# Designing a minibinder for an Actinomyces SIS domain protein

Target, the SIS domain protein from Actinomyces: MGVHDLDLQASSRSLDAAVFEKVADLLADENRRLHLAAVASGRPVMRYFATLLGYLRGNVVLLDGPDVWAHAAAGIDSDSVVMVSVFDRSPAPVAALIETASEAGASTVMVTNRPGGPLTAEVDHLLAITSQSSPMFRSRVPLMAVLEALLDAICVRVEGADERAGRIEEFFERAGSYVTS

Starting binder: SSPEEEFLVAAGKDALELIHPIYQDSPRVSPDAKARLRELFATSFDRIETVADVRDFKRRVREILIEDAR

Predicted starting complex, target first:
Amino acid sequence: MGVHDLDLQASSRSLDAAVFEKVADLLADENRRLHLAAVASGRPVMRYFATLLGYLRGNVVLLDGPDVWAHAAAGIDSDSVVMVSVFDRSPAPVAALIETASEAGASTVMVTNRPGGPLTAEVDHLLAITSQSSPMFRSRVPLMAVLEALLDAICVRVEGADERAGRIEEFFERAGSYVTS
Amino acid sequence: SSPEEEFLVAAGKDALELIHPIYQDSPRVSPDAKARLRELFATSFDRIETVADVRDFKRRVREILIEDAR
């Protein structure tokens, strides 16, 4: 049994099904502006999630880099949903984003491997996962698994997701590009 | 198969193994849908070998859940 197998088993036992379903509801609500943020090695995974989520629903903004967060934060309000991925110590920009979102009445979601860490009590919904790979380079496999599971759950909830994906594919065909699979 | 395909298959199976207990514990998933998911995993999960197999399996899971939500 490899380290990844242990991480997945522990993540499965730490995820609360009711919280997962609530997060899926929040992420599937197209009337709410969804802001996605991550730092360090979590940024590529969150970009992947944002790209695929765009096939399912609109109104998604990836906060790419802390400088952009300040400008985007000005637009956060009670109709917003802010989702952050935290796998390192809680950097000051993440704390500022969560505080701003909470003060604005937005719904906040954190995906983290440190359920007892700072800021976990400050978010509305916590998805805890386990990452016990190398201490120096923690694996993002459990994060990807949770995000893919969320994509599947969102797809079930969003009416017209297949039609939306078809329209995006049609545009790529006109532009001379193809979505690789 | 290529190392890239092997990685993608493993990642897809890991995601399915993560989500299955969540659906089984979910108050939103009917007992009938839970049973259908258990049968699907029992009969077809170990036969997943390609990316196309992962995609097809995920589609079948979604169909069960969409039908259940109606």

All structures and binding outcomes here are computed predictions, with no experiments behind them.

## Helix 1 and its partners in helix 3

Tighter or looser binding after I22W, in helix 1 of the starting binder?

Result: Looser, by prediction, so the starting binder remains the baseline, the best design so far. Binder Ile22 rests against target Leu15, Ala17 and Phe20. With tryptophan the binder cannot be placed reliably, suggesting that the double ring is too bulky for this nonpolar patch.

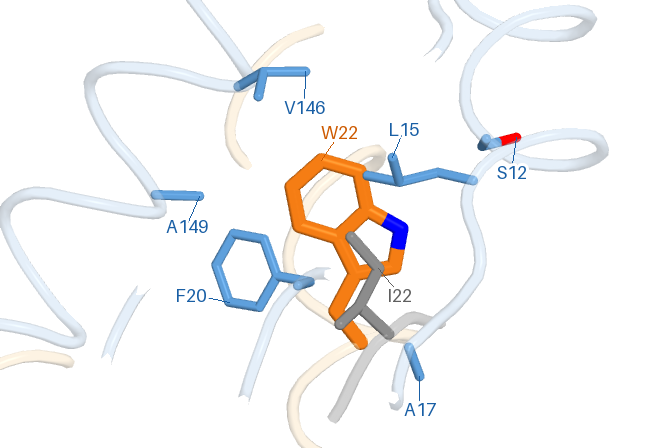
I22W, with the old side chain in gray, the new one in orange, and target residues including Leu15, Ala17 and Phe20 in blue. Dashes in these pictures mark polar contacts in a single prediction; the text follows the consensus of the predictions, so the two can differ.

What would you expect from P21H+D25I, both in helix 1?

Result: Expect weaker binding. Binder Pro21 and Asp25 only graze target Ser12 and Ala17, respectively, yet the variant has no convincing binding mode. Such faint contacts do not explain the loss.

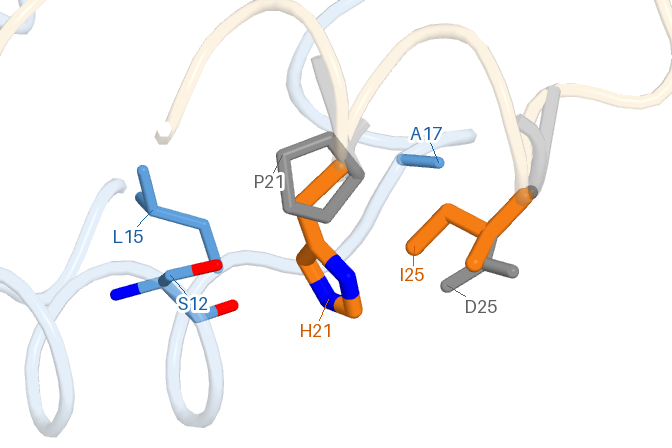
P21H+D25I laid onto the baseline pose, near target Ser12, Leu15 and Ala17.

Does I22Q+L65E, spanning helices 1 and 3, give the target a stronger partner?

Result: No, a much weaker one is predicted, with no dependable pose. Binder Ile22 covers the patch around target Phe20, and binder Leu65 leans on target Val156. Polar replacements probably suit these greasy surfaces poorly, though their separate effects are unknown.

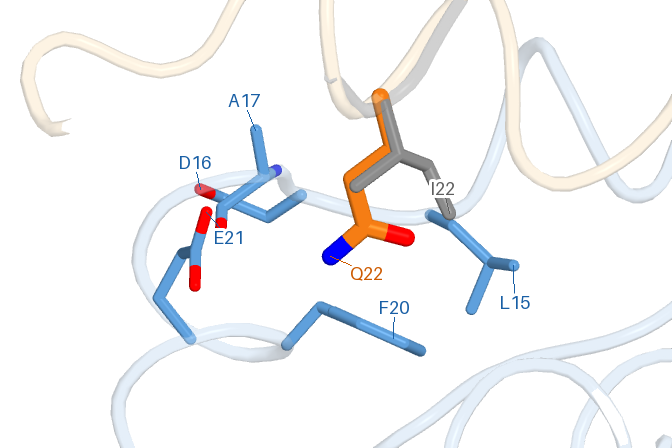
I22Q laid onto the baseline pose, near target Leu15, Ala17 and Phe20.

Tighter or looser after L18F+L65E?

Result: Looser, in the model. Binder Leu18, in helix 1, nestles among target Ser11, Ser12, Ala145 and Val146, whereas the variant's placement is uncertain. Phenylalanine may crowd that site, glutamate may be unwelcome beside target Val156, or both.

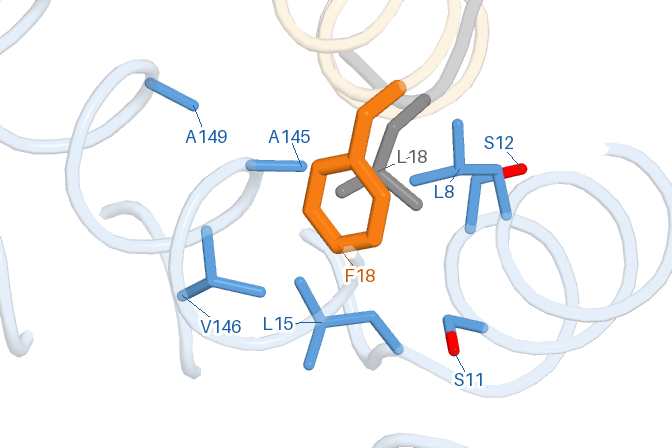
L18F among target Ser11, Ser12, Ala145 and Val146.

What would you expect if A15K were made in helix 1?

Result: Expect much weaker binding. The small methyl group of binder Ala15 lies against target Ala145 and Glu148. Lysine could in principle pair with that glutamate, but no trustworthy complex emerges, so there is probably too little room for a long, charged side chain.

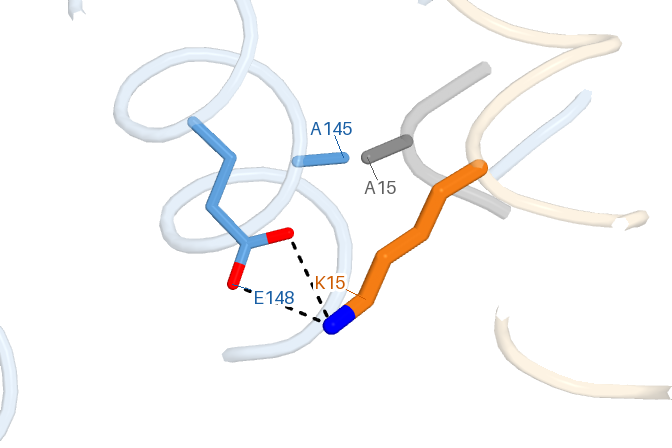
A15K beside target Ala145 and Glu148.

Does D25N, at the end of helix 1, make the binder a stronger partner?

Result: No, a roughly equivalent one is predicted, and the substitution is not kept. Binder Asp25 and Asn25 both just brush target Ala17, so the charge seems to matter little. Elsewhere, binder Asp14 reaches target Val141 and binder Arg55 reaches target Phe172, while binder Leu65 leaves target Val156.

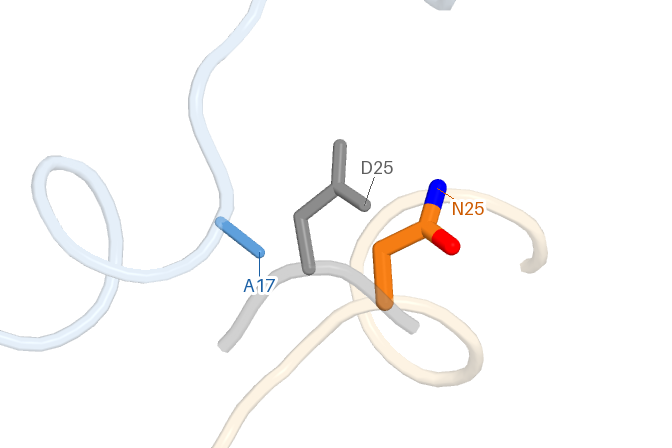
D25N near target Ala17.

Tighter or looser after A11V, in helix 1?

Result: Tighter, by prediction, and this variant becomes the baseline. Binder Ala11 has no lasting contact with the target, whereas Val11 meets target Met144 and Glu148. Its branched side chain plausibly fills space that alanine leaves empty. Binder Ala15 also gains target Ala149, while binder Ile22 loses target Leu15.

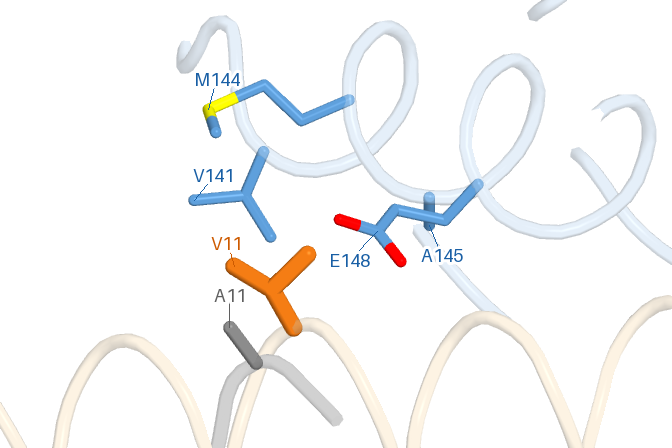
A11V with target Val141, Met144, Ala145 and Glu148.

## The charged flank and the neighboring core

What would you expect from K58E, in helix 3?

Result: Expect weaker binding. Binder Lys58 forms salt bridges with target Glu148 and Asp152. Glu58 gives up both and puts a negative charge near Glu148, which likely repels it. A new bridge from binder Arg55 to that glutamate apparently cannot compensate.

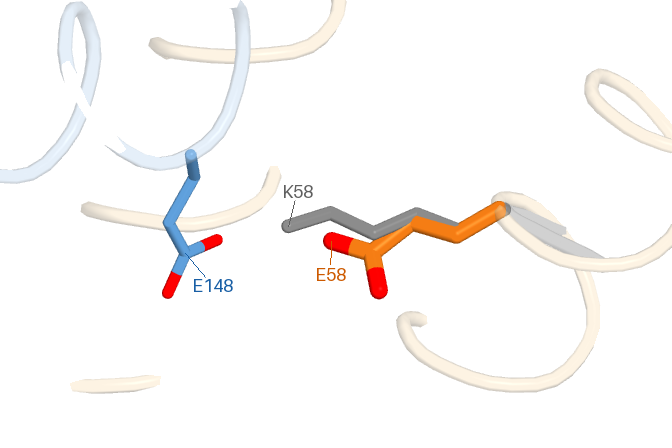
K58E beside target Glu148, with the old binder laid onto the new pose.

Does R62G, a turn further along helix 3, give the target a stronger partner?

Result: No, a weaker one, as modelled. Binder Arg62 stretches across target Cys155 and Val156, while Gly62 hardly reaches the valine. Lost packing is a likely cause, and glycine may also destabilize the helix.

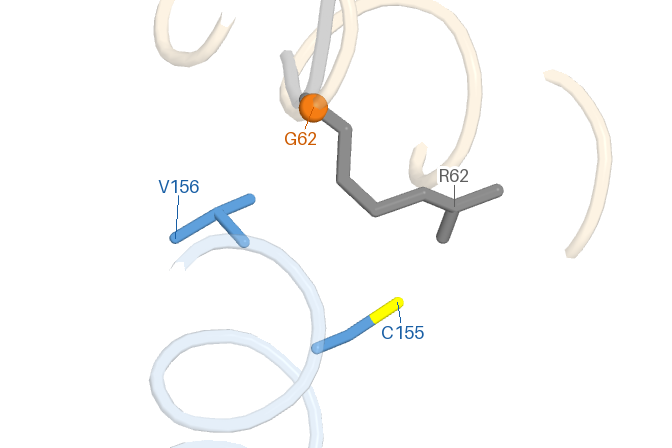
R62G beside target Cys155 and Val156.

Tighter or looser after I19W+D25I, both in helix 1?

Result: Far looser, by prediction, with no reliable docking arrangement. Binder Ile19 fits against target Phe20 and Ala149, while binder Asp25 makes no persistent contact. Crowding by tryptophan is plausible, but D25I also appears in an earlier weakened variant and may contribute.

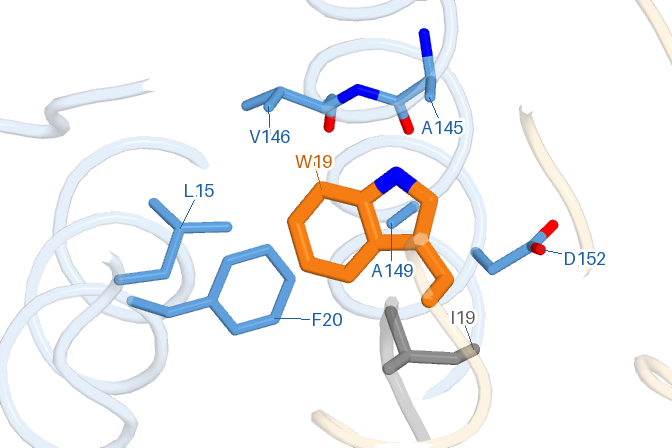
I19W among target residues including Phe20, Ala149 and Asp152.

What would you expect from R28M, in the loop after helix 1?

Result: Expect weaker binding. Binder Arg28 makes salt bridges to target Glu21 and Asp25, whereas neutral Met28 merely skims Glu21. Those attractions seem to outweigh any repulsion between the binder's arginine and nearby target Arg157.

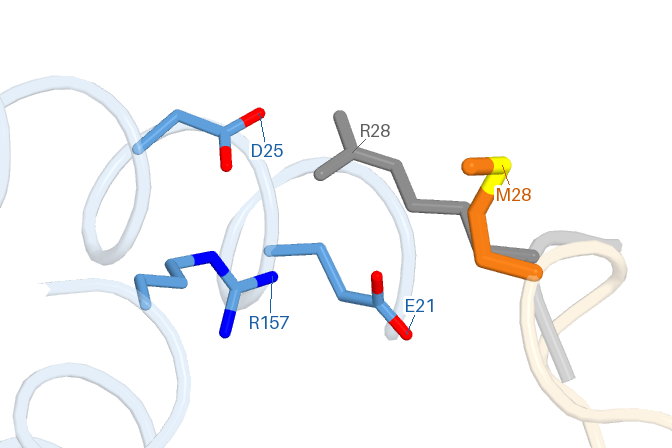
R28M with target Glu21, Asp25 and Arg157.

## The two ends of helix 3

Does L65I give the target a stronger partner than the baseline?

Result: Yes, a much stronger one is predicted, so L65I joins A11V in the baseline. Binder Leu65 and Ile65 both touch target Val156, so that contact alone does not explain the gain. Isoleucine may seat the helix differently: binder Ile66 now meets Val156 too, and target Asp152 trades its salt bridge with binder Lys58 for one with binder Arg62.

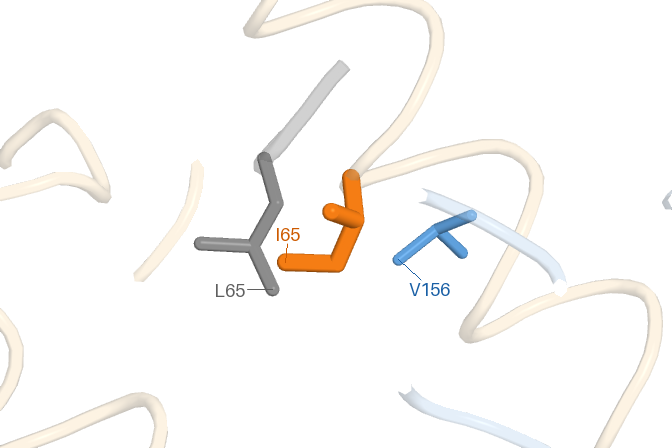
L65I against target Val156.

Tighter or looser after I66Y, one residue along?

Result: Far looser, in the model. Binder Ile66 sits on target Val156, but Tyr66 finds no stable contact, suggesting that the larger, flat ring fits poorly here. Packing also disappears between binder Arg28 and target Glu21, and between binder Arg62 and target Asp152.

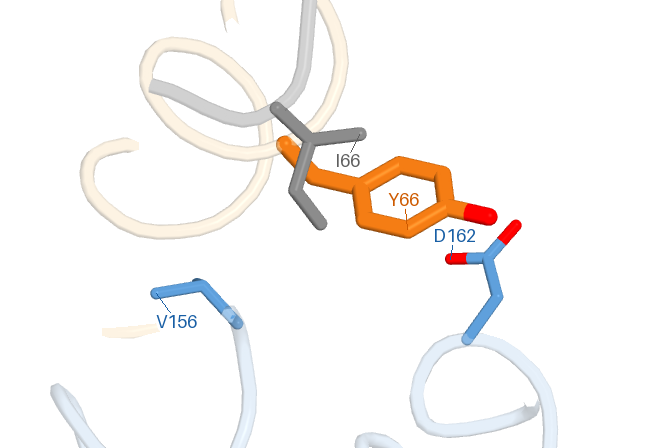
I66Y near target Val156 and Asp162.

What would you expect from V51L, at the other end of helix 3?

Result: Expect roughly unchanged binding, so the baseline stands. Neither Val51 nor Leu51 of the binder engages the target consistently, which probably accounts for the tolerance. Binder Arg62 stops packing against target Asp152 at no evident cost.

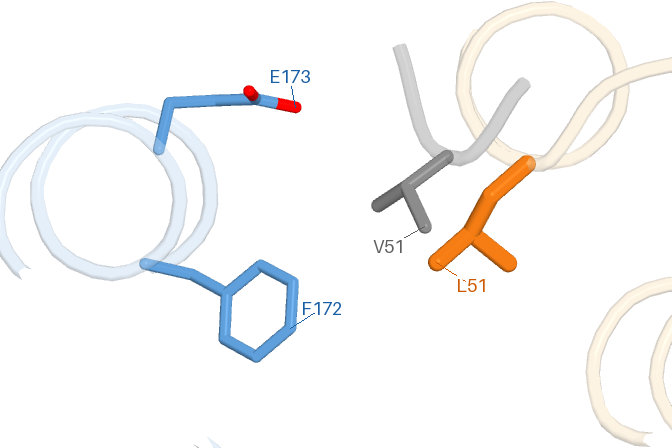
V51L with target Phe172 and Glu173.

Does V51I make a stronger partner?

Result: No, an equivalent one by prediction, and the binder keeps Val51. Isoleucine likewise has no regular contact with the target. Binder Lys58 regains its bridge to target Asp152, while binder Arg62 loses its packing there.

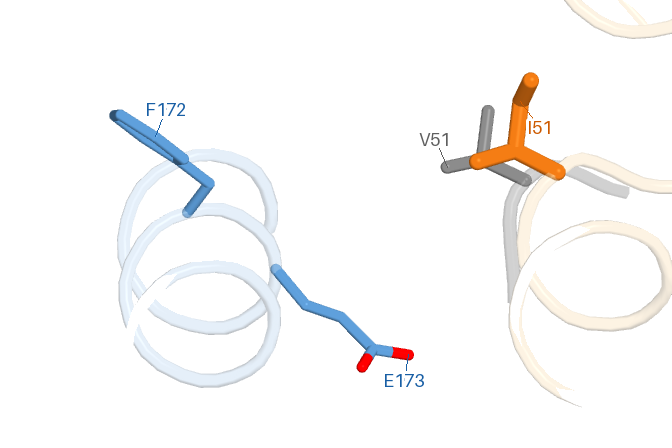
V51I with target Phe172 and Glu173.

## Across the faces of both helices

Tighter or looser after D14F+I19L, both in helix 1?

Result: Tighter, as computed, and both substitutions enter the baseline. Binder Asp14 scarcely reaches target Val141 and Ala145, whereas Phe14 spreads over both, along with target Leu8, Ser11 and Pro142. Binder Leu19 keeps target Phe20 and Ala149 and exchanges Ala153 for Asp152, which again bridges to binder Lys58. A ring covering mostly nonpolar surface is an appealing explanation, but neither substitution is tested alone.

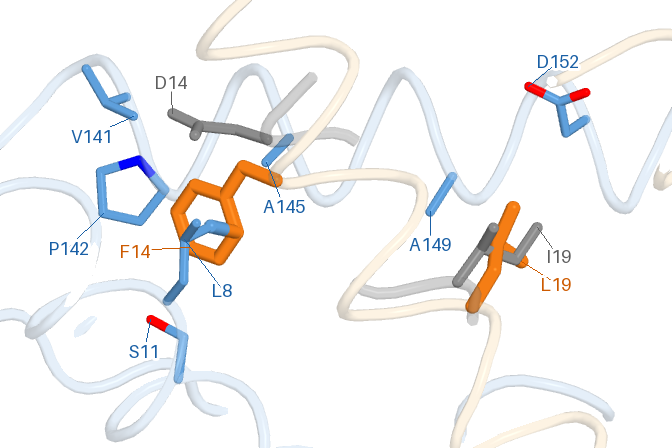
D14F+I19L with target residues including Leu8, Val141, Pro142, Ala149 and Asp152.

What would you expect from I22F+R55V, in helices 1 and 3?

Result: Expect much weaker binding. Binder Phe22 retains target Ala17 and Phe20 and adds Leu15. In this baseline, binder Arg55 lies against target Glu169 and bridges to Glu173, and Val55 does neither. Binder Arg62 and Ile66 also lose interactions with target Asp162. A loosened helix 3 could explain the drop, although the bulk of Phe22 may share the blame.

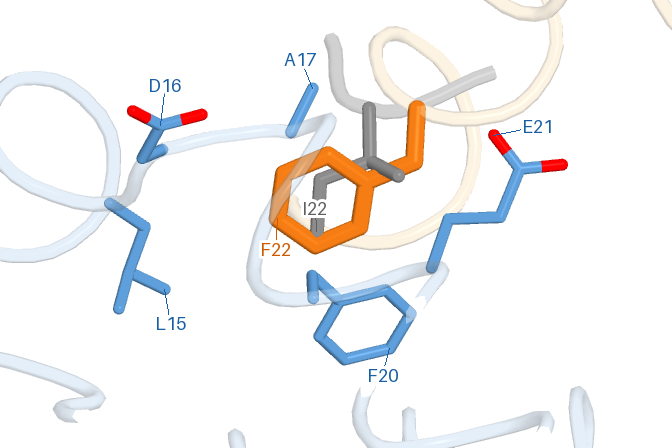
I22F beside target Leu15, Ala17 and Phe20.

Does R62L, in helix 3, give the target a stronger partner?

Result: No, a much weaker one is predicted. Binder Arg62 now bridges to target Asp152, Asp162 and Glu169. Leu62 preserves the packing against target Cys155 and Val156 but forfeits those bridges, suggesting that this site needs charge as well as a side chain to fill it. Binder Phe14 also slips off target Val141.

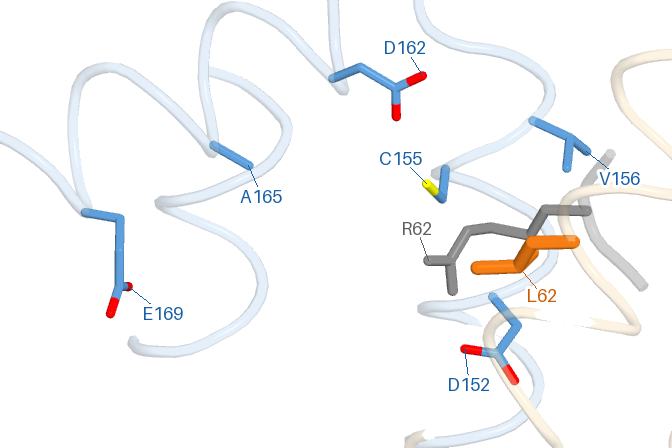
R62L among target Asp152, Cys155, Val156, Asp162 and Glu169.

## The whole interface

The best design carries A11V+D14F+I19L+L65I. Its interface is modelled with confidence, and its predicted binding is far better than that of the starting binder.

Final sequence: SSPEEEFLVAVGKFALELLHPIYQDSPRVSPDAKARLRELFATSFDRIETVADVRDFKRRVREIIIEDAR

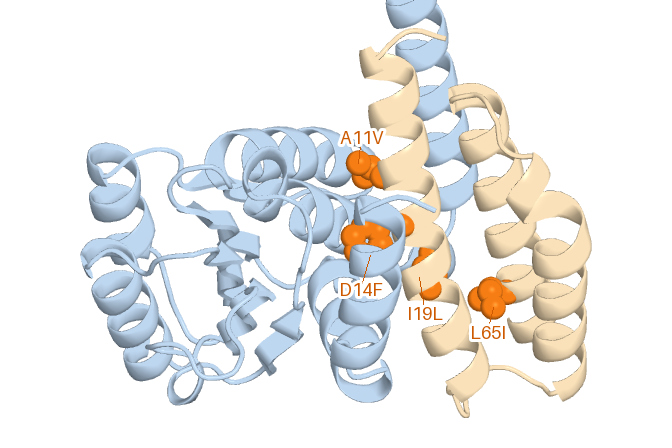
The final complex, with the target in pale blue, the binder in pale orange and the side chains that differ from the start as orange spheres.

What does this target want from a binder?

Along binder helix 1, the predictions favor nonpolar side chains sized to their sites: valine at 11 against target Met144, a tiny alanine at 15 against target Ala145, and aliphatic residues at 18, 19 and 22 over the surface around target Phe20 and Val146. Phenylalanine at 14, near target Leu8 and Pro142, is favored in combination with leucine at 19. On helix 3, isoleucines at 65 and 66 suit target Val156.

Beside this packing, the predictions favor positive charge. Binder Arg28 pairs with target Glu21 and Asp25, while binder Lys58, Arg62 and, less certainly, Arg55 complement the target's acidic residues from Glu148 to Glu173.

Conservative substitutions at binder positions 25 and 51 offer little. The predictions argue against lysine at 15, tryptophan at 22, tyrosine at 66, charge reversal at 58 and loss of arginine at 28 or 62. Rings at 18 or 19 and polar residues at 22 or 65 also look unfavorable, though that evidence comes only from paired substitutions.